# Designing a minibinder against an acyl-CoA thioester hydrolase from Sulfobacillus

## The target and its site

The target is an acyl-CoA thioester hydrolase from Sulfobacillus, an enzyme of the class that splits acyl-CoA into a free acid and coenzyme A. The sequence used may be a single domain of it.

Target sequence: MLIWRTQVRWAECDVAGIIYHAHLFDWFSESRIQWLMAHDLDYYKILRPRGIELLVRHAEAQFFHAMHPGDLVAVDVELTGLSPTRARFTYRVLRDDITQQETSRGMTEHIFVQQGHASRVDRHNPDLFARFQAAYSQSQ

The site combines a helical face with the edge of a sheet. The helical part runs from I18 to R32 and offers greasy residues (I18, A22, F25) beside charged ones (D26, R32). The strand from L54 to F63 alternates in character, with V56, A59, A61 and F63 among R57, H58, E60 and Q62. I111 and V113 lie on a neighboring strand.

The binder is a 75-residue minibinder.

Starting binder sequence: MEATVEVSRRDGNLSIRFSADNYVRDRQELRLLIFAALALFALNPNADEVRISLPEARENPRFFRRLFRRLFRLR

Computed backbone of the complex, before any changes:
């Protein structure tokens, strides 16, 4: 579990809500990047130099309450599924205030890809898989 | 090989679901499909659900041009 914080910005909102709802997945992505960094799996310093990507196979989001420009946001990101070829993250978007009201939630499921091909990370990068596995076991 | 986005309401709440037979890049392909599906959903207020697919979009570049013209025809 990792809490990533931000603020809803004017550019992330519009009258129809289209831009706001699409940007939720950007918040998921940023929170996931922070999760990776916190677990010695930094996307920019560790994964990308080895040619490793987490590419999306499944994603979901559900929106419960509207958020507006200036609102403070906390995203609770957690690794909730792991195999040698896949990682699943879940996200809870909370108001960053005393209520901690859940405004949205989501999930992304990724395939490990290395050098453009689906990859068994336990075979090709056992040190990194051990870090994923430790984080996953801790969240059970 | 197919990638789809579904946008619907579930118990009055907006819901988005994406699935792919393989995978897509997070910020490029996923964002585009989600944006297009949300835009189509907004343009069809009586629809219970909107669904679009990546192979359709890739194989028919006019699909995105028609979609964008519908979304922005009042501009």
């Amino acid at each position: 579990m990792l809490i990533w914080r931000t603020q809803v910005r004017w550019a992330e909102c519009d009258v129809a809500g289209i831009i706001y709802h699409a940007h939720l997945f950007d918040w998921f992505s940023e929170s996931r990047i922070q999760w990776l960094m916190a677990h010695d799996l930094d996307y920019y310093k560790i994964l990308r130099p080895r040619g490793i990507e987490l590419l999306v196979r499944h994603a979901e989001a559900q929106f419960f309450h509207a958020m507006h420009p200036g609102d403070l946001v906390a995203v609770d990101v957690e690794l909730t599924g792991l195999s040698p070829t896949r990682a699943r993250f879940t996200y809870r978007v909370l108001r960053d205030d005393i209520t901690q009201q859940e405004t949205s939630r989501g999930m992304t499921e990724h395939i490990f890809v290395q050098q453009g091909h689906a990859s068994r990370v336990d075979r090709h990068n056992p040190d990194l898989f051990a870090r994923f596995q430790a984080a996953y076991s801790q969240s059970q | 090989m197919e990638a789809t986005v579904e946008v619907s309401r579930r118990d009055g709440n907006l819901s988005i679901r994406f699935s792919a037979d393989n995978y897509v890049r997070d910020r490029q392909e996923l964002r585009l499909l989600i944006f297009a599906a949300l835009a189509l959903f907004a343009l069809n207020p009586n629809a219970d659900e909107v669904r679009i697919s990546l192979p359709e979009a890739r194989e028919n570049p006019r699909f995105f041009r028609r979609l964008f013209r519908r979304l922005f025809r009042l501009r």

In the starting model, the binder's strand 2 (N13 to A20) paired with the target strand through backbone hydrogen bonds from L14, I16, F18 and A20. A loop holding Y23 and V24 followed, and then helix 1, which lay against the target's helical face. Nothing here was measured at the bench: the structures, and the verdict on every substitution, came from a structure prediction model judging its own interfaces. Whether any of these designs binds is unknown.

## The strand 2 tip and helix 1

The first round tried N13V/R27Y. On the binder, N13 opened strand 2 and packed against the target's Q62, F63 and F64, while R27, early in helix 1, hydrogen-bonded to S29 and paired its charge with E30. Predicted binding was stronger, and both substitutions were carried forward. V13 kept only the contact with F64, and Y27 hydrogen-bonded to D26 and to the backbone of F25. A greasy residue beside F64 is a sensible match, but the two changes were not separated.

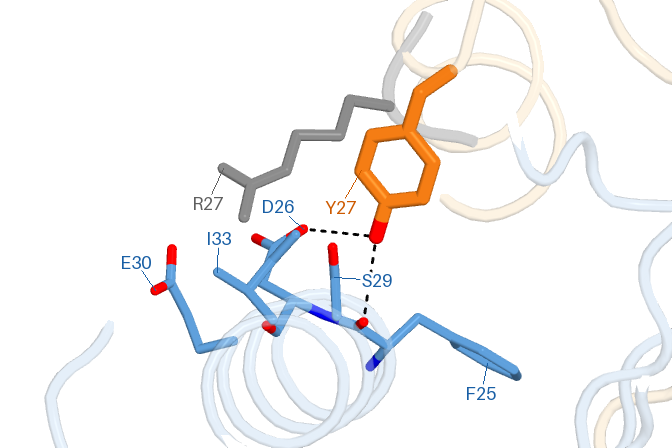
Close-up of R27Y near the target's F25, D26 and S29, with the old side chain in gray, the new one in orange and the target's residues in blue. Each close-up shows one of several predicted models, with close polar atoms joined by dashes; the text goes by what most predictions agree on, which may be fewer bonds.

Next came R31N/F35V, both on helix 1. In the parent, R31 formed a salt bridge with the target's D26, and F35 packed against I19. The calculation disfavored the pair, so the parent stayed as it was. N31 only grazed D26, and V35 made slight contact with I18 and A22. Both side chains had lost contact, which may have cost something, though the round cannot say which loss mattered.

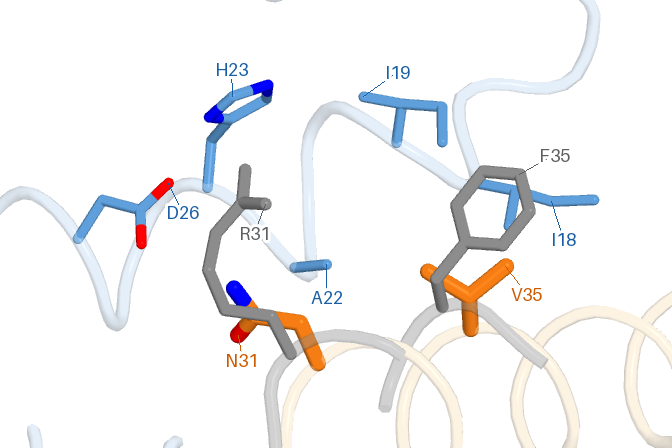
Close-up of R31N and F35V on the binder, with the target's I18, I19, A22 and D26.

A20S/F35A followed. A20, at the end of strand 2, held a backbone-to-backbone hydrogen bond with the target's R57; F35 still packed against I19. Predicted binding was weaker, and neither substitution was kept. S20 retained the backbone bond, and A35 was left with a faint touch on I19 and A22. Meanwhile the binder's Y27 gave up its bond to D26 and settled against F25, S29 and V56. With gains and losses this mixed, the contacts do not explain the result.

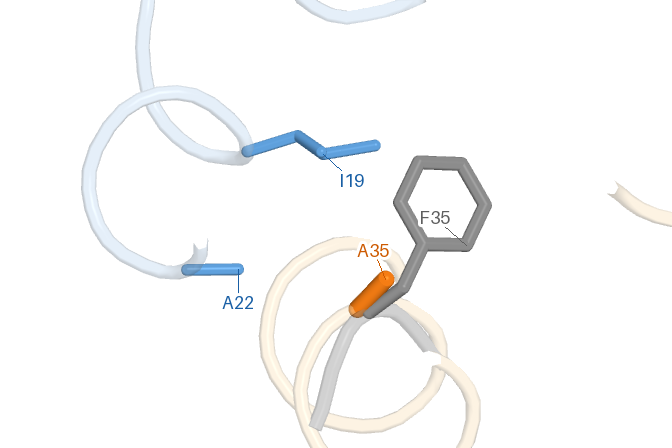
Close-up of F35A on the binder, facing the target's I19 and A22.

The next round made a single substitution, L30M. L30 sat on helix 1 and packed against the target's V56. The calculation favored methionine, which joined the parent. M30 still packed against V56, and nearby the binder's F35 regained I18 while F18 lost its packing on R57 and H58. Methionine is about as greasy as leucine and more flexible, which suits this spot, but the contacts do not show why it was better.

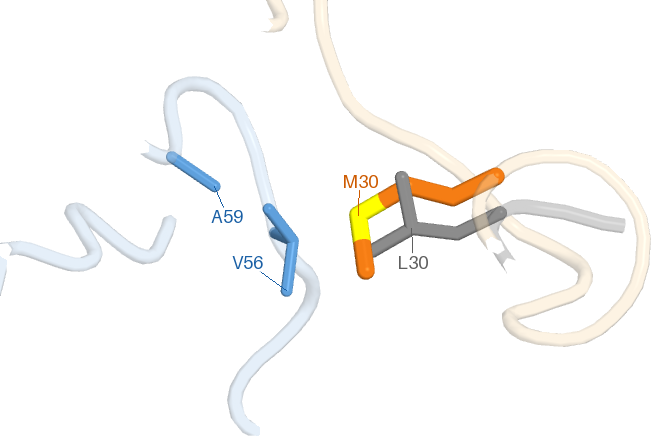
Close-up of L30M on the binder, beside the target's V56 and A59.

A20F/L38N then changed both elements at once. A20 was still bonded through its backbone to R57, and L38, further along helix 1, packed against the target's H21 and A22. Predicted binding was far weaker, and the model no longer placed the binder with any confidence, so there are no new contacts to read. Asparagine puts a polar group where leucine had met A22, and phenylalanine adds much bulk to the strand; either could be to blame.

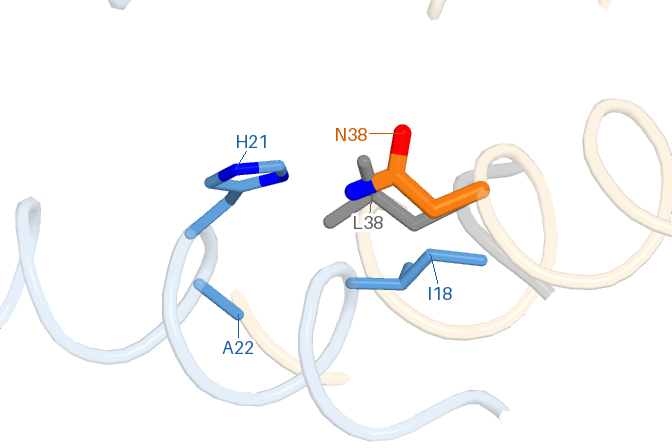
Close-up of L38N on the binder, with the target's I18, H21 and A22.

## Strand 2 along the target's edge

I16V was tried alone. I16, in mid-strand, packed against the target's F25 and F63 and shared a backbone-to-backbone hydrogen bond with A61. Predicted binding was essentially unchanged, so the parent kept isoleucine. V16 held on to F25 and the bond with A61 but no longer packed against F63. Valine is only slightly smaller and just as greasy, which probably explains the tolerance.

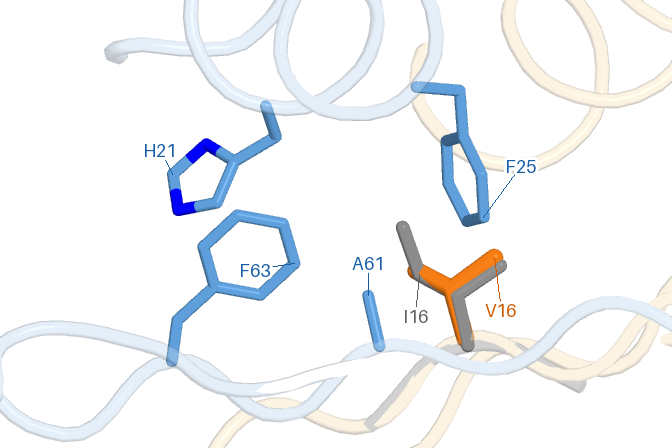
Close-up of I16V on the binder, with the target's F25, A61 and F63.

In S15T, the residue next door changed. S15 had only brushed the target's A61 and Q62. The calculation saw no real difference, and serine remained. T15 did pack against Q62, and the binder's I16 picked up H21, while F35 lost I18. The extra contact at the strand was apparently worth little, or was offset elsewhere.

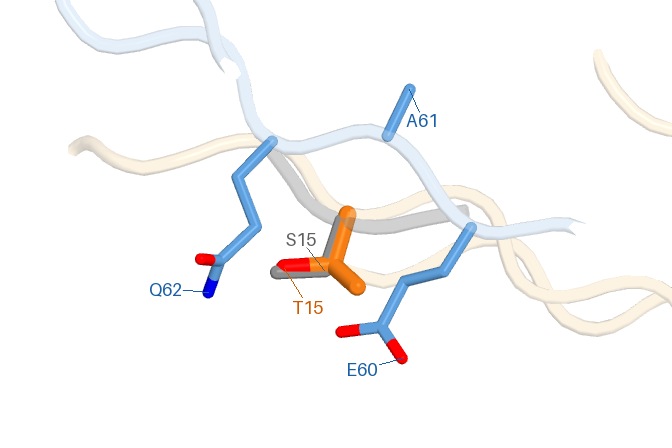
Close-up of S15T on the binder, near the target's E60, A61 and Q62.

L14G/N22M/A42S touched three places. L14 packed against the target's H21 and F63 and was backbone-bonded to F63; N22, in the loop, lightly touched R57 and I111; A42, on helix 1, packed against I18. This combination was strongly disfavored by the calculation, and the parent was unchanged. G14 kept its backbone bond but had no side chain to cover H21 and F63. M22 still grazed R57, and S42 still packed against I18. The bared greasy patch at position 14 is the likeliest cause, though no variant isolated it.

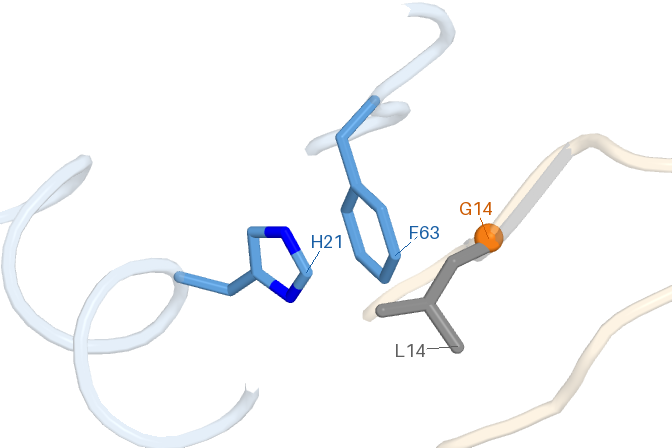
Close-up of L14G on the binder, with the target's H21 and F63.

F18L/V24I came next. F18 packed against the target's V56 and A59 and was backbone-bonded to A59, while V24 made a backbone-to-backbone bond with V56. Predicted binding came out about level, and the parent stayed. Both backbone bonds survived. L18 no longer packed against V56 or A59, but the backbones of the binder's D21 and N22 gained hydrogen bonds to R57. Both replacements were still greasy, which may be why the pair was tolerated.

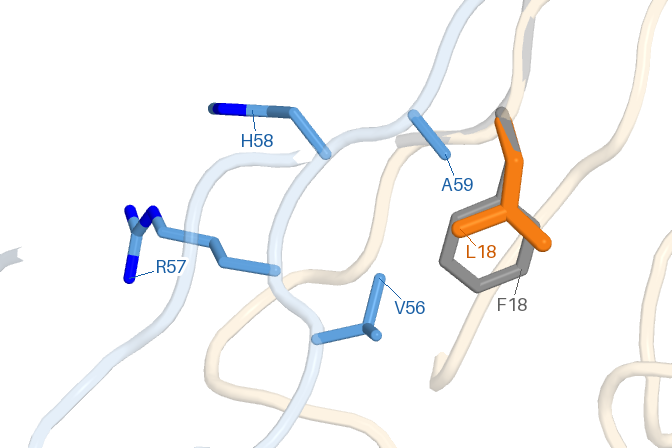
Close-up of F18L on the binder, with the target's V56, R57, H58 and A59.

The following round combined S15Y/A39W/L71F. S15 brushed A61 and Q62, A39 on helix 1 barely reached the target's I18, and L71 on helix 3 packed against I18. Predicted binding was weaker, and none of the three was retained. Y15 packed against Q62 and W39 against I18, but F71 had no steady contact and the binder's F35 lost I18. Larger side chains had made new contacts without an overall gain; perhaps they crowded their neighbors around I18.

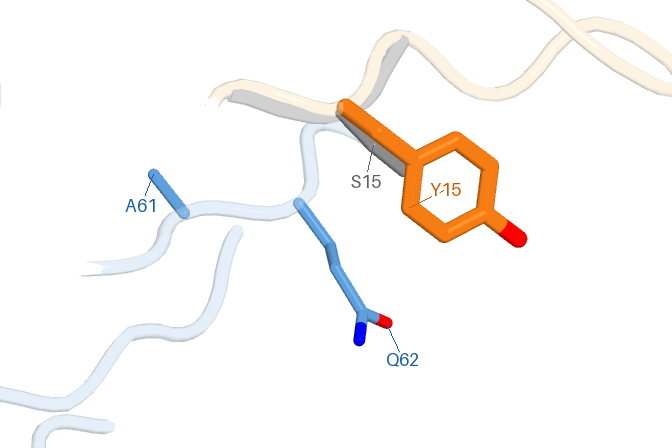
Close-up of S15Y on the binder, beside the target's A61 and Q62.

F18L/A20S/I34Q returned to two strand positions and added one on helix 1. F18 and A20 had the roles already described, and I34 packed against the target's F25. The result was much weaker predicted binding, and the parent held. L18 packed against F25 and A59 and its backbone bonded to both H58 and A59; S20 kept its bond with R57; Q34 still touched F25. Elsewhere, R17 lost a salt bridge with E60 and M30 lost V56. F18L had been neutral beside V24I, so the polar amide of Q34 against F25 is a more likely suspect, but it was not tested alone.

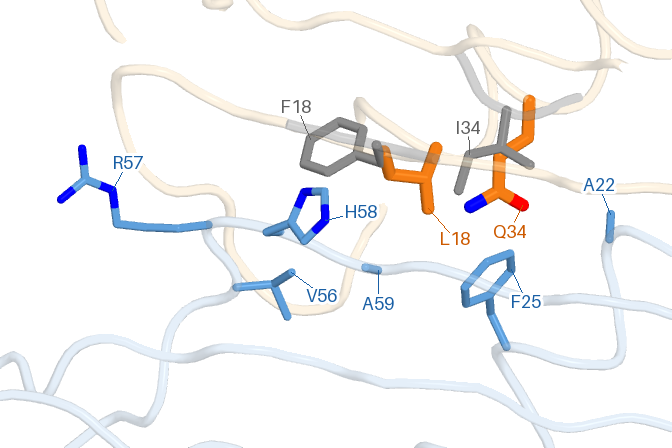
Close-up of F18L and I34Q on the binder, with the target's A22, F25, V56 and A59.

## Helix 1 opposite D26 and R32

Y27E/R31V/F35T changed three helix 1 residues together. Y27 hydrogen-bonded to the target's D26 and to the backbone of F25, R31 formed its salt bridge with D26, and F35 packed against I18 and I19. Predicted binding was stronger, and all three substitutions entered the parent. E27 formed a salt bridge with the target's R32 and packed against V56. V31 and T35 made only light contact, and M30 moved its packing from V56 to F25. The new pairing of opposite charges at R32 may have outweighed the lost contacts, though the share of each substitution is unknown.

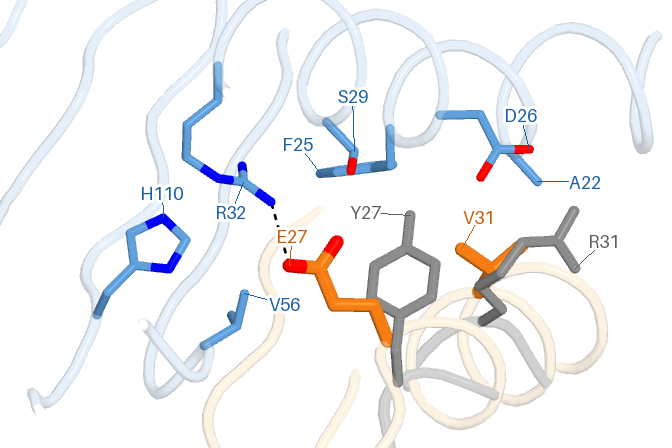
Close-up of Y27E and R31V on the binder, with the target's F25, D26, R32 and V56.

## Strand 2 and the R32 contact

S19N was a lone change on strand 2, where S19 hydrogen-bonded to the target's H58. The calculation rated the two residues about equal, so serine was kept. N19 preserved the hydrogen bond and also packed against H58, while the neighboring F18 lost A59. Both side chains are small and polar, which fits the even result.

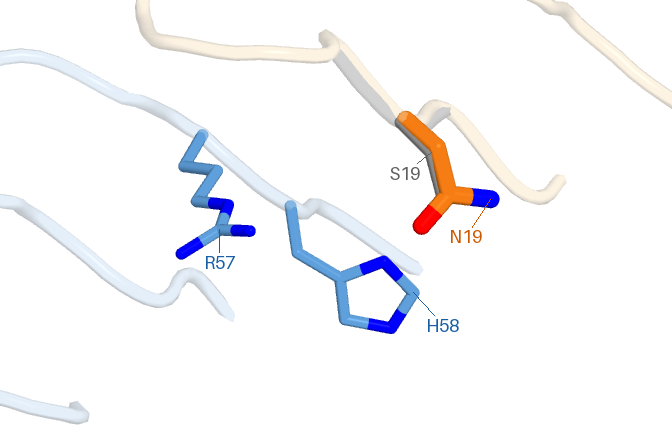
Close-up of S19N on the binder, with the target's R57 and H58.

F18K tested the same strand one residue earlier. F18 was still packed against V56 and A59 and backbone-bonded to A59. Lysine was strongly disfavored by the calculation and was dropped. No reliable placement of the binder emerged, so its new contacts cannot be described. As the only change, it points to the position itself: a charged side chain probably suits the greasy surface of V56 and A59 badly.

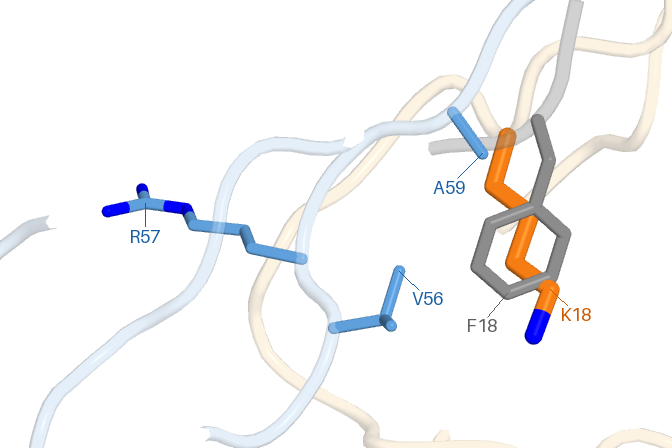
Close-up of F18K, with the variant laid onto the earlier design's pose, near the target's V56, R57 and A59.

I16V/V24I paired two small changes among greasy residues. I16 covered F25 and F63 and bonded to A61, and V24 held its backbone bond with V56. Predicted binding barely moved, and the parent kept both original residues. V16 again lost F63 but kept F25 and A61, while I24 added packing on V56 to its backbone bond. The binder's V13 gained Q62 and I34 lost A22. Swapping one branched, greasy residue for another seems to have altered little.

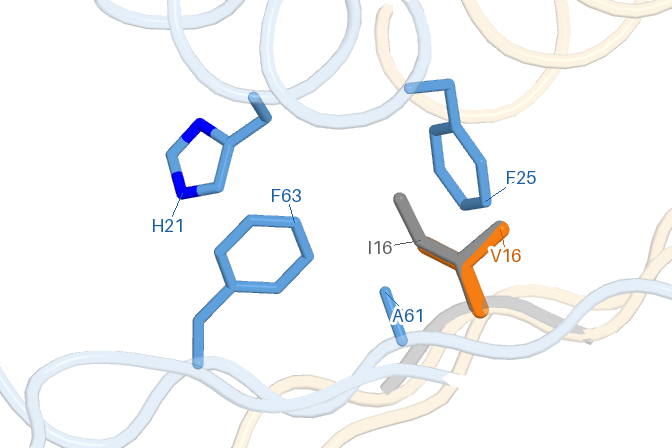
Close-up of I16V on the binder, in the later parent, with the target's F25, A61 and F63.

With L14F/E27Q, one change kept a greasy side chain and the other removed a charge. L14 packed against H21 and F63 and was backbone-bonded to F63; E27 held its salt bridge with R32 and packed against V56. The pair weakened predicted binding and was not adopted. F14 reproduced every contact of L14, whereas Q27 had only a hydrogen bond to S29. Loss of the charge facing R32 is the likelier reason, but phenylalanine cannot be cleared.

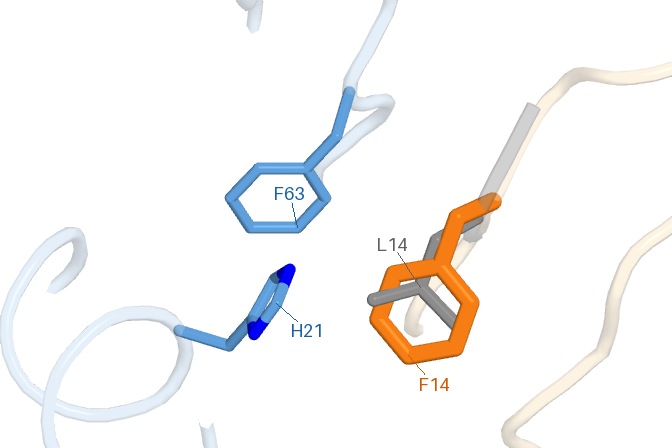
Close-up of L14F on the binder, with the target's H21 and F63.

V13I/E27D probed size at two positions. V13 packed against the target's F64, and E27 had the same contacts as before. Once more the calculation disfavored the change, and the parent stood. I13 still packed against F64, but D27 only skimmed S29, R32 and V56. Aspartate has the same charge on a shorter side chain, so it may not have reached R32 well; the change at position 13 leaves some doubt.

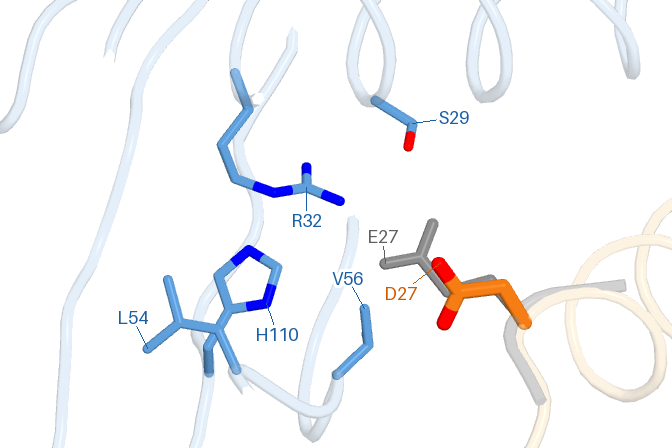
Close-up of E27D on the binder, with the target's S29, R32 and V56.

## The loop at L55 and V113

Y23R replaced a loop residue that packed against the target's L55 and V113. Predicted binding was weaker, and tyrosine stayed. R23 found no steady contact on the target, V24 lost its backbone bond with V56, and I34 lost A22. New contacts from F18 to H58, E27 to S29 and M30 to V56 did not make up for this. A charged side chain is probably a poor replacement for an aromatic one between two greasy residues.

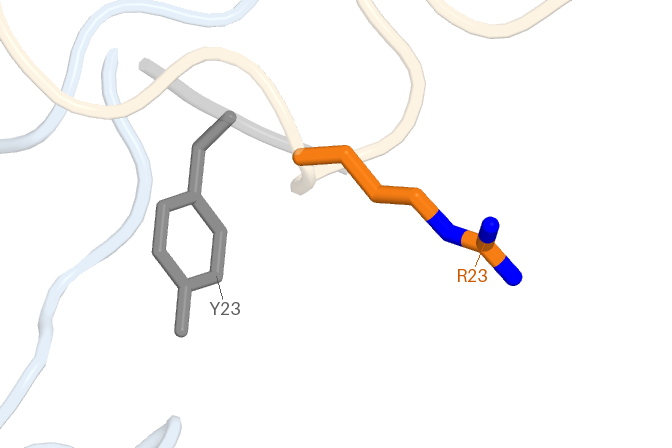
Close-up of Y23R, with the old binder laid onto the new pose and no target residue close enough to be drawn.

## The final design

The best design was the parent left after Y23R. It differed from the start by N13V/R27E/L30M/R31V/F35T, and its predicted binding was far stronger than that of the starting design, with a confidently modelled interface.

Final binder sequence: MEATVEVSRRDGVLSIRFSADNYVRDEQEMVLLITAALALFALNPNADEVRISLPEARENPRFFRRLFRRLFRLR

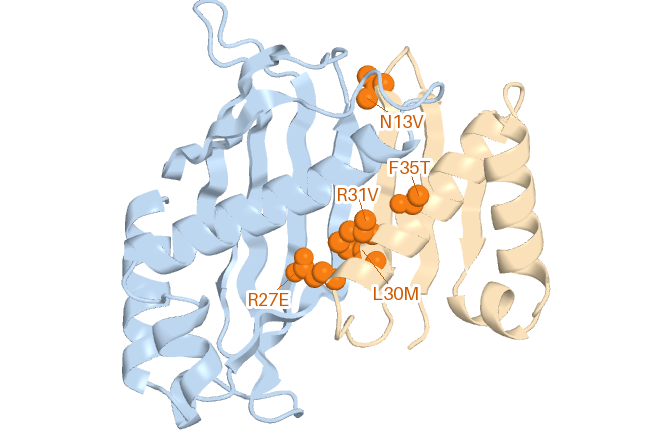
The whole final complex, with the target in pale blue, the binder in pale orange and the side chains that differ from the start as orange spheres.

## What this target wants from a binder

The predictions favored a binder strand that pairs with the target from R57 to F63 and keeps greasy side chains at positions 14, 16 and 18. Position 16 accepted isoleucine or valine. Position 18 took leucine without loss in one pairing, but lysine alone was very costly. At position 14, removing the side chain coincided with a large loss, although two other changes came with it. Positions 15 and 19 were more forgiving: threonine at 15 and asparagine at 19 changed little.

On helix 1, the predictions favored a glutamate at position 27, facing the target's R32. Glutamine and aspartate there both came with weaker predicted binding, each alongside a second change. Methionine at 30 was favored by itself. Isoleucine at 34 and leucine at 38 cover A22 and its neighbors, and polar replacements appeared only in combinations that did much worse, so keeping them greasy is the cautious choice. Positions 31 and 35 are less clear. Valine and threonine there arrived together with E27, while asparagine at 31, and valine or alanine at 35, appeared in weaker pairs.

In the loop, an aromatic residue at 23 suits L55 and V113, and arginine does not appear to. Above all, the predictions advise against placing charge on the greasy patches, and against counting a new contact as a gain in itself: several substitutions added contacts without strengthening predicted binding.